Student: A phenylalanine, set in a loop between a glycine and a tryptophan, stands out at this site on inosose dehydratase. The target sequence is: MRPRISAFPKCYLDAIAGERSMTVFEWIELAQGLPAEGLEMYDGFFTSTEDAYIDEVAAAVHRAGFVVPMLCCSPDFTNPEASQREAAVQRQLEMIRVAHRLGGEGTVCRVLSGQRYPEVEREQGIQWVRECIDQLLPTARGLGIILGLENHYKDGFWKYPEFAQKQDVFLELLNAIPETEFFGVQYDPSNAIVAGDDPIELLRAVAPRVVSMHASDRYLEEGASLESLKQSDGTLGYSSSLKHGVTGKGLNDYDAIFSILASHNYTGWISIEDGMNGMDEMRESLEFLHSMVDKYFPQA

The helical minibinder starts as: MSKAVKELREFLEADPERAWEELFYLVIEVKEAKVKLGEVSDEEFQELYRLVRKYLKKHFGDDWIEYLLNLFFLY

Modelled complex:
């Protein structure tokens, strides 16, 4: 009946998914004892999608005392080439199956809208994302997997920013998809800040449909201001003056966020997406989130 | 060696100071060559990843990991 807290190893993405100097299994062992109930997964952690390998990952997570609440994926549903959109759907169908093996029914499979290709008009992009999501829903429903569309600035592997980056496009896209049991929003307040939107205004608009949340924070470098970082397109972007840091004392108003979530009886997962300086930072952010759950979702 | 890989290697050898925009586009071209055209092997891409990582650590100081994440990972 209360939100549960999970960890995501932002400081180890390079080691696990980039350099491969740390395996996902070594991360699971390192995570033992963190004040979290789950470990969020990313498809880049895996060296195989074979059933036996995925089952081994899931078993390791369970032996360490965690569950898998979410698998992050970055499908590109707005590529102007139809064959590329079809390939993105086929890959995402595979990732839904992987999410089911990792965490079972109720696991969130995070999706994105796609890239904002210059030749793709807003209405056409919305229609393509809707068509792609519609193709995923029968499989998601059959396996009990929930699709979470994240408000997102730009996937790191993409050439162009997120298609549904800004609040108005995101809300229009969300409203075009009426499914509410197996599709919803993965809310990320820091992505809203980076996009130049108000994270609280966005949350009020999407709160009834939030199925999962990423929690992180951003800090202004001394002498910087949000106004000075705003670009001609209204975004702040990935500015060097907009730093990551421990969740709870930065630009995000977590009291307002948790108040809104509580008023909507949110019972989904909240996963940290920080810990840039290692395990101690990660632990501090997790403890902050637990304190907020205790404050806004008190046990009877 | 594909044209994209050659250009990225020449950039890294020249070692220009904090040339983020040029690095960003060169890495994009290599990623497109790897995915779309099949012209870059996993081994070659891994080598380039490590060279880019070294370049970022040298020129972007304490923030190097954020730039690396922006080039290669979810966020």
């Amino acid at each position: 009946m209360r939100p549960r807290i999970s960890a995501f190893p932002k400081c180890y993405l390079d080691a696990i998914a980039g350099e491969r100097s740390m395996t996902v299994f070594e991360w699971i062992e390192l995570a033992q004892g963190l004040p979290a109930e789950g470990l969020e997964m990313y498809d880049g952690f895996f060296t195989s999608t074979e059933d036996a390998y995925i089952d081994e990952v899931a078993a390791a997570v369970h032996r360490a005392g965690f569950v898998v609440p979410m698998l992050c994926c970055s499908p590109d549903f707005t590529n102007p080439e139809a064959s590329q959109r079809e390939a993105a759907v086929q890959r995402q169908l595979e990732m839904i199956r992987v999410a089911h093996r990792l965490g079972g029914e109720g696991t969130v499979c995070r999706v994105l809208s796609g890239q904002r290709y210059p030749e793709v008009e807003r209405e056409q992009g919305i229609q393509w994302v809707r068509e792609c999501i519609d193709q995923l829903l029968p499989t998601a429903r059959g396996l009990g997997i929930i699709l979470g569309l994240e408000n997102h600035y730009k996937d790191g592997f993409w050439k162009y920013p997120e298609f549904a980056q800004k609040q108005d496009v995101f809300l229009e896209l969300l409203n075009a998809i009426p499914e509410t049991e197996f599709f919803g929003v993965q809310y990320d307040p820091s992505n809203a800040i980076v996009a130049g939107d108000d994270p609280i205004e966005l949350l009020r608009a999407v709160a009834p449909r939030v199925v999962s949340m990423h929690a992180s924070d951003r800090y202004l470098e001394e002498g910087a201001s949000l106004e000075s970082l705003k670009q001609s397109d209204g975004t702040l972007g990935y500015s060097s003056s907009l730093k990551h840091g421990v969740t709870g004392k930065g630009l995000n108003d977590y009291d307002a966020i948790f108040s809104i979530l509580a008023s909507h009886n949110y019972t989904g997962w909240i996963s940290i997406e920080d810990g840039m300086n290692g395990m101690d930072e990660m632990r501090e952010s997790l403890e902050f989130l637990h304190s907020m759950v205790d404050k806004y979702f008190p046990q009877a | 060696m594909s044209k994209a890989v050659k250009e990225l290697r020449e950039f890294l050898e020249a070692d220009p100071e904090r040339a983020w925009e040029e690095l960003f586009y060169l890495v994009i071209e290599v990623k497109e060559a790897k995915v779309k055209l099949g012209e870059v092997s996993d081994e070659e891409f891994q080598e380039l990843y490590r060279l880019v990582r070294k370049y970022l650590k040298k020129h972007f100081g304490d923030d190097w990991i954020e730039y690396l994440l922006n080039l290669f990972f979810l966020y």

What are we judging it by?

Tutor: The structures are models, and every effect on binding is computed rather than measured. Each mutant is compared with the template, the best design so far.

Student: What does Q46L do in the binder's third helix?

Tutor: It is predicted to be strongly beneficial and enters the template. Gln46 hydrogen-bonded to the backbone of target Gly18, whereas leucine rests against target Glu19. Binder Trp20 also gains a hydrogen bond to the backbone of target Leu236, so the benefit may not be purely local.

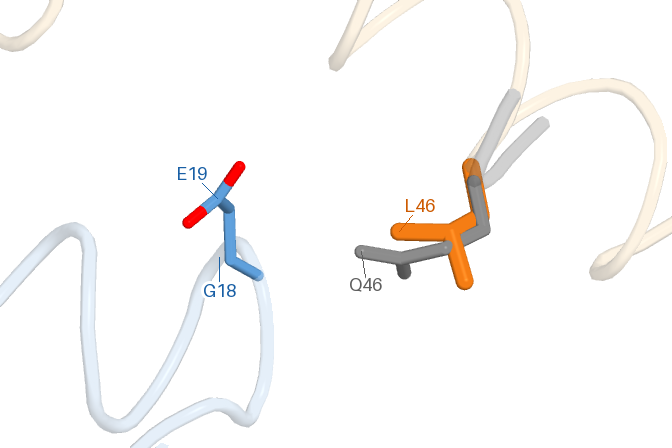
Q46L beside target Gly18 and Glu19, with the old side chain gray, the new one orange and target residues blue. The close-ups each come from a single predicted structure, whose polar contacts are dashed; the description keeps to bonds found in a majority of the models.

Student: And F24V, in the second helix?

Tutor: That is predicted to be neutral, so Phe24 stays. The ring touches target Leu236 and Gly237, and valine keeps only Leu236. Binder Ile65 picks up target Asp14. A smaller hydrophobic group seems sufficient here.

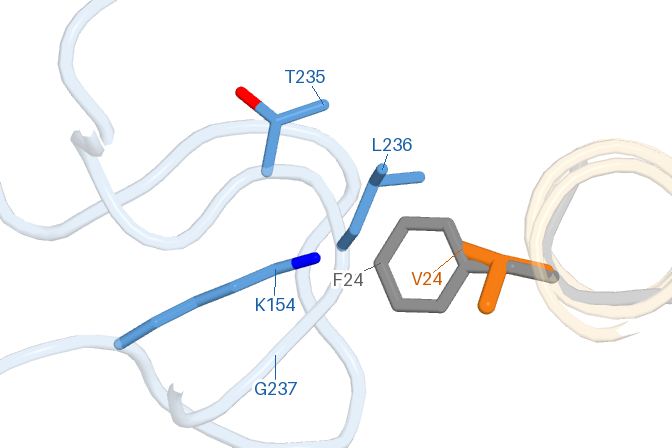
F24V with target Lys154, Thr235, Leu236 and Gly237.

Student: What about R53A, in the third helix?

Tutor: It is computed to be highly unfavorable, with no reliable binding arrangement. Arg53 forms salt bridges with target Asp14 and Glu19. Alanine has neither the reach nor the charge to pair with these acids, which probably explains the loss. We keep arginine.

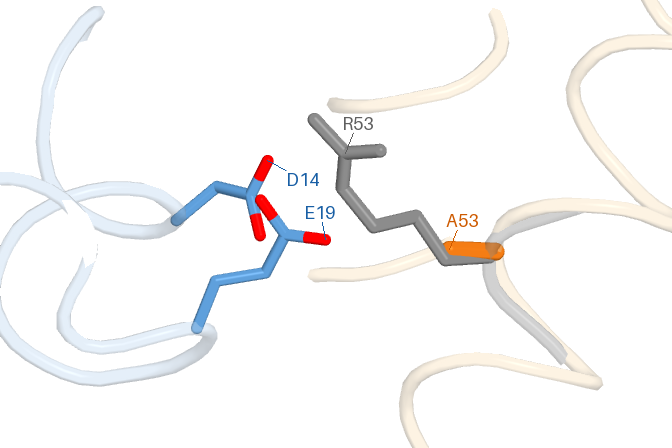
R53A laid onto the earlier pose, near target Asp14 and Glu19.

Student: How does I65V fare in the fourth helix?

Tutor: The modelled interaction gets much weaker, and Ile65 remains. Isoleucine lies against target Met276. Valine is just one carbon smaller and may fall short, but the mutant's placement is uncertain, and that contact hardly explains so large an effect.

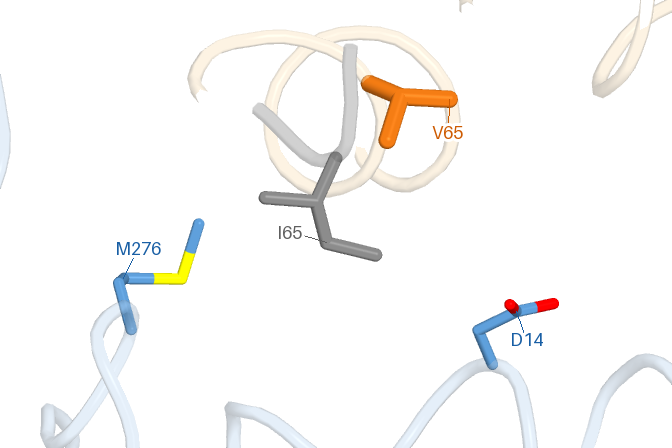
I65V superimposed on the earlier pose, with target Asp14 and Met276.

Student: And D63E, in the same helix?

Tutor: It is predicted to destabilize the complex severely and is dropped. Asp63 makes a salt bridge with target Lys243. Glutamate keeps the charge, yet yields no trustworthy pose. Side-chain length may matter, though the contacts cannot establish why.

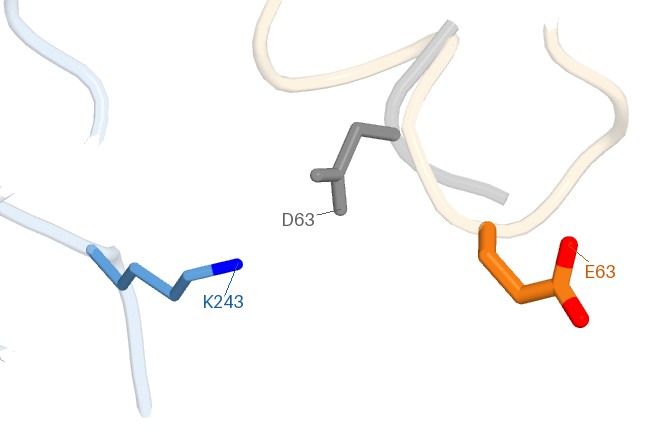
D63E next to target Lys243.

Student: What happens with Y75H, at the binder's C-terminus?

Tutor: It is predicted to be strongly deleterious, so tyrosine stays. Tyr75 leans on target Tyr238 and His244, while its backbone hydrogen-bonds to target Lys10, Arg218 and His244. The mutant cannot be placed with confidence. Perhaps the smaller, more polar ring seats the tail poorly.

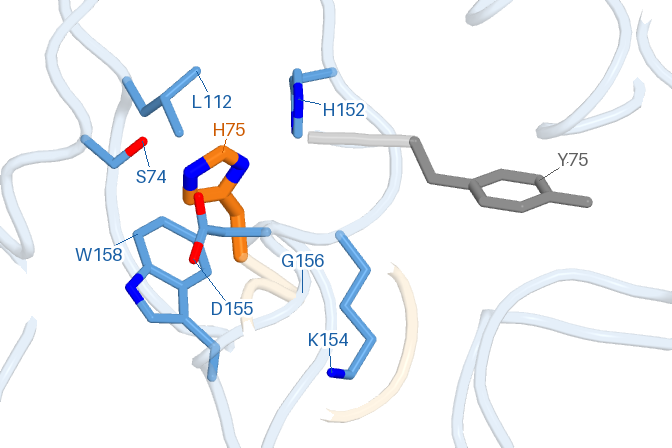
Y75H laid onto the earlier pose, near target Ser74, His152, Asp155 and Trp158.

Student: What of E66K, in the fourth helix?

Tutor: The modelled interaction weakens greatly, and the template is unchanged. Glu66 hydrogen-bonds to target His244, including its backbone, and touches target Met276. Lysine leaves the pose unresolved. A positive charge near target Lys243 could be the trouble.

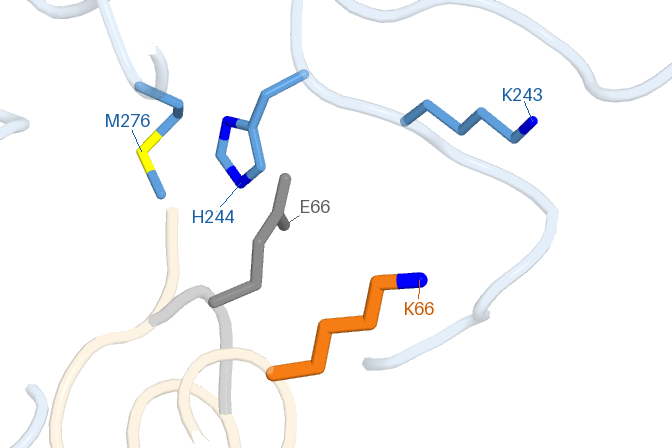
E66K with target Lys243, His244 and Met276.

Student: And L69E, a turn further along?

Tutor: That is computed to be very unfavorable and is discarded, with no dependable pose. Leu69 nestles among target Lys10, Leu13 and Met276. Glutamate would put a charge against largely nonpolar surfaces, probably at a high cost in lost hydration.

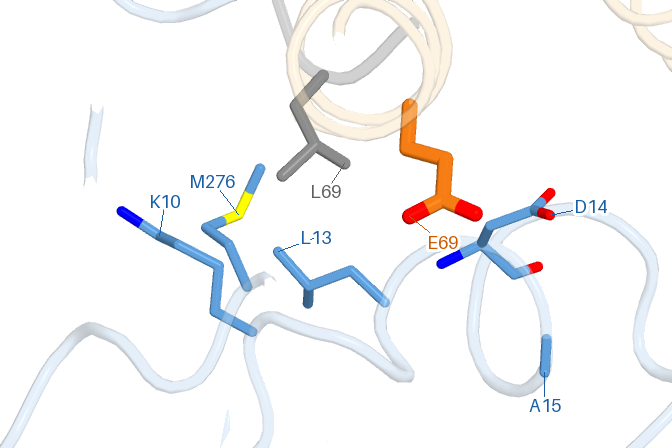
L69E superimposed on the earlier pose, among target Lys10, Leu13, Asp14 and Met276.

Student: What does I28V do in the second helix?

Tutor: Its predicted effect is neutral, and Ile28 is retained. Both side chains touch target Lys159, so the extra carbon seems dispensable. Binder Trp20 loses its hydrogen bond to target Leu236 at no evident cost.

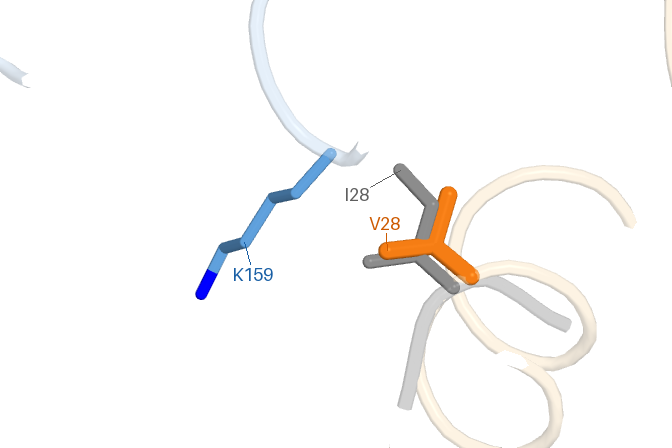
I28V beside target Lys159.

Student: How about L69I, in the fourth helix?

Tutor: It is predicted to stabilize the complex and joins Q46L in the template. Isoleucine keeps target Lys10 and Leu13 but gives up Met276, staying nonpolar with a different shape. Elsewhere, binder Arg50 gains a salt bridge with target Glu19, binder Phe24 reaches target Lys154, and binder Lys31 switches its hydrogen bond from the backbone of target Gly156 to that of Phe157. Binder Phe45 and Tyr49 lose some packing. The gain may reflect this wider resettling.

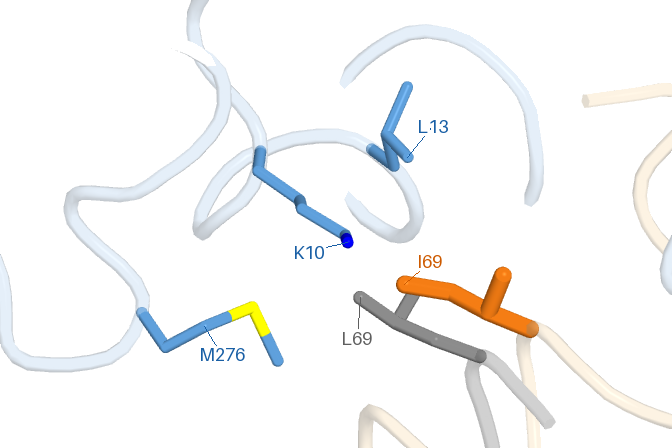
L69I with target Lys10, Leu13 and Met276.

Student: And L74R, in the binder's tail?

Tutor: It is predicted to be highly deleterious, so we leave it out. Leu74 touches target Ser74 and Phe157, and its backbone hydrogen-bonds to target Tyr42 and Ser74. Arginine gives no credible pose. A long cation may fit badly here, particularly near target Arg110.

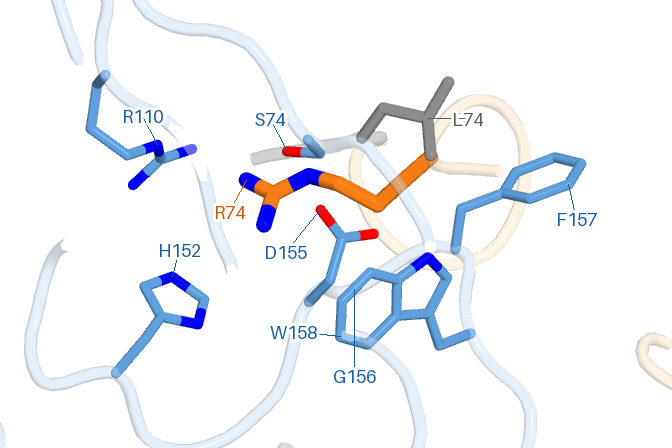
L74R laid onto the earlier pose, near target Ser74, Arg110, His152 and Phe157.

Student: What about Y67E, in the fourth helix?

Tutor: The modelled interaction becomes far weaker, with the binding arrangement in doubt, and Tyr67 stays. It only grazes target Ser240, so the contacts don't explain this. The ring might support the binder's own fold.

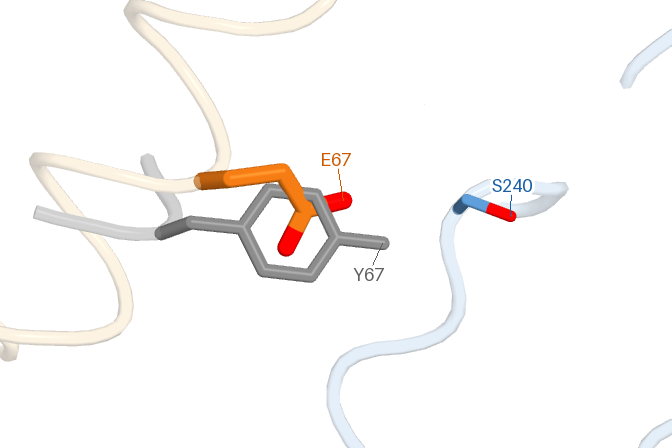
Y67E near target Ser240.

Student: How does L74P fare in the tail?

Tutor: It is computed to be favorable and is carried into the template. Leucine's contacts give way to proline resting on target Tyr42, with a backbone hydrogen bond to target His152. Binder Lys31 regains target Gly156, Phe45 regains target Phe157, and Ile69 reaches target Met276. In exchange, binder Glu66, Phe73 and Tyr75 lose hydrogen bonds to target His244, Phe157 and Asp155, respectively. Proline is compact and restricts the backbone, so it may hold the tail in a suitable shape.

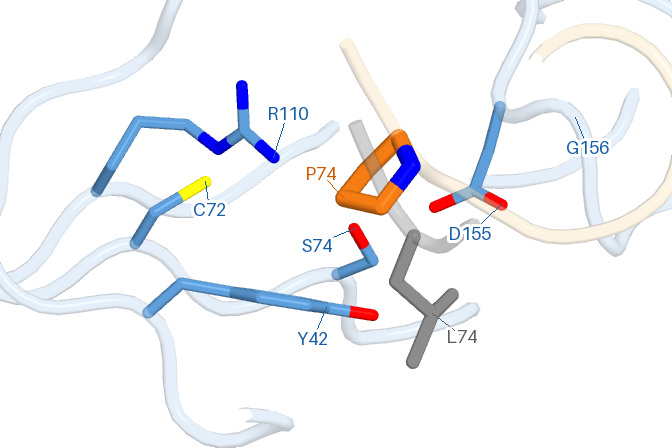
L74P with the old binder laid onto the new pose, near target Tyr42, Cys72, Ser74 and Arg110.

Student: And K31Q, in the second helix?

Tutor: It is predicted to destabilize the complex greatly, so Lys31 remains. Glutamine still touches target Phe157 but loses lysine's hydrogen bonds to the backbone of Gly156 and Phe157. Binder Phe73 and Tyr75 also leave target Tyr42, and new contacts with target Gly237 and Glu19 evidently don't compensate. Lysine's long, charged arm probably secures this loop through its carbonyl oxygens.

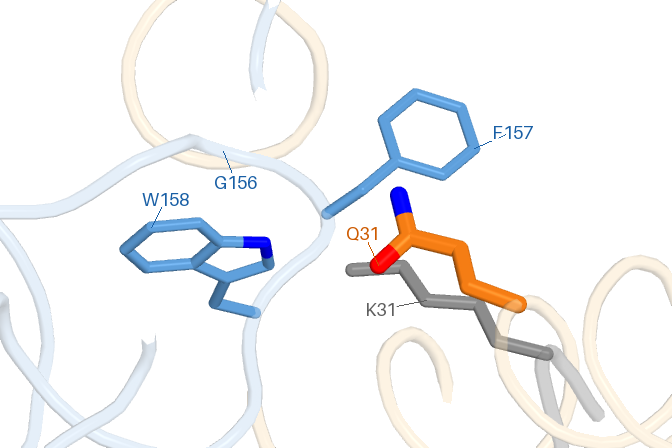
K31Q beside target Gly156, Phe157 and Trp158.

Student: What does E66L do in the fourth helix?

Tutor: It is predicted to be neutral and isn't adopted. In this template Glu66 simply lies against target His244 and Met276, and leucine keeps His244. The acid thus seems unnecessary here, suggesting that E66K suffered more from adding lysine than from removing glutamate, although the templates differ.

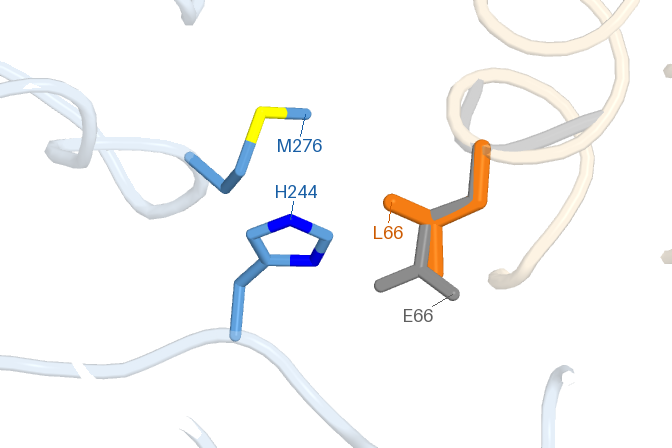
E66L with target His244 and Met276.

Student: And F73K, in the tail?

Tutor: That is computed to be strongly unfavorable, and Phe73 is kept. Its ring contacts target Leu13, Asp14, Ala17, Gly18 and Tyr42, while its backbone hydrogen-bonds to that of target Gly156. Lysine has no convincing pose, probably because a slender, charged chain cannot replace a broad nonpolar ring.

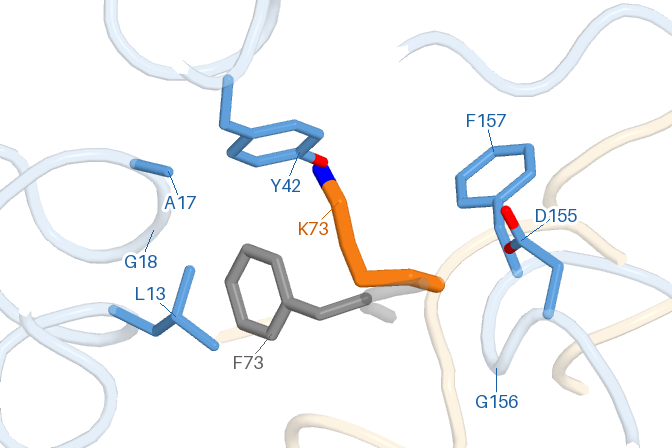
F73K superimposed on the earlier pose, among target Leu13, Ala17, Gly18, Tyr42 and Gly156.

Student: Which design comes out best overall?

Tutor: The one combining Q46L, L69I and L74P. It has a confidently modelled interface and is predicted to bind far better than the start: MSKAVKELREFLEADPERAWEELFYLVIEVKEAKVKLGEVSDEEFLELYRLVRKYLKKHFGDDWIEYLINLFFPY

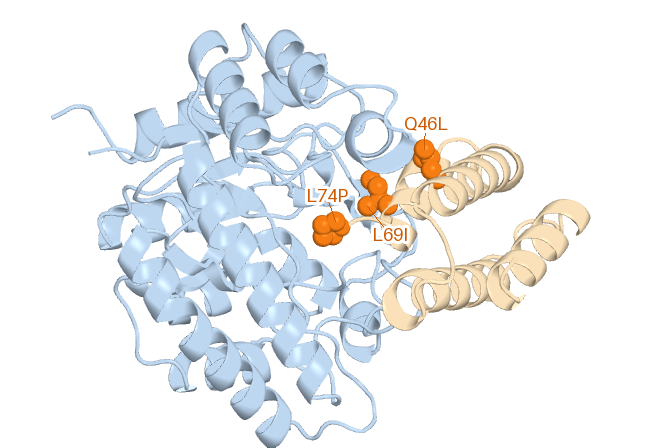
The final complex, with the target pale blue, the binder pale orange and the changed side chains as orange spheres.

Student: So what does this target want from a binder?

Tutor: The predictions favor nonpolar side chains around target Leu13 and Met276, supplied by Ile65, Ile69 and Phe73. They favor Pro74 and Tyr75 in the tail, both against target Tyr42 in the final model, and Leu46 beside target Glu19. The preferred charged partners are Arg53 for target Asp14 and Glu19, Asp63 for target Lys243, and Lys31 for the backbone of target Gly156 and Phe157.

Binder positions 24 and 28 tolerate valine, and 66 tolerates leucine. The models argue against lysine at 66 or 73, glutamate at 67 or 69, arginine at 74, and removing the charge at 31 or 53. Even conservative mutations need caution, since I65V, D63E and Y75H each carry a large predicted cost.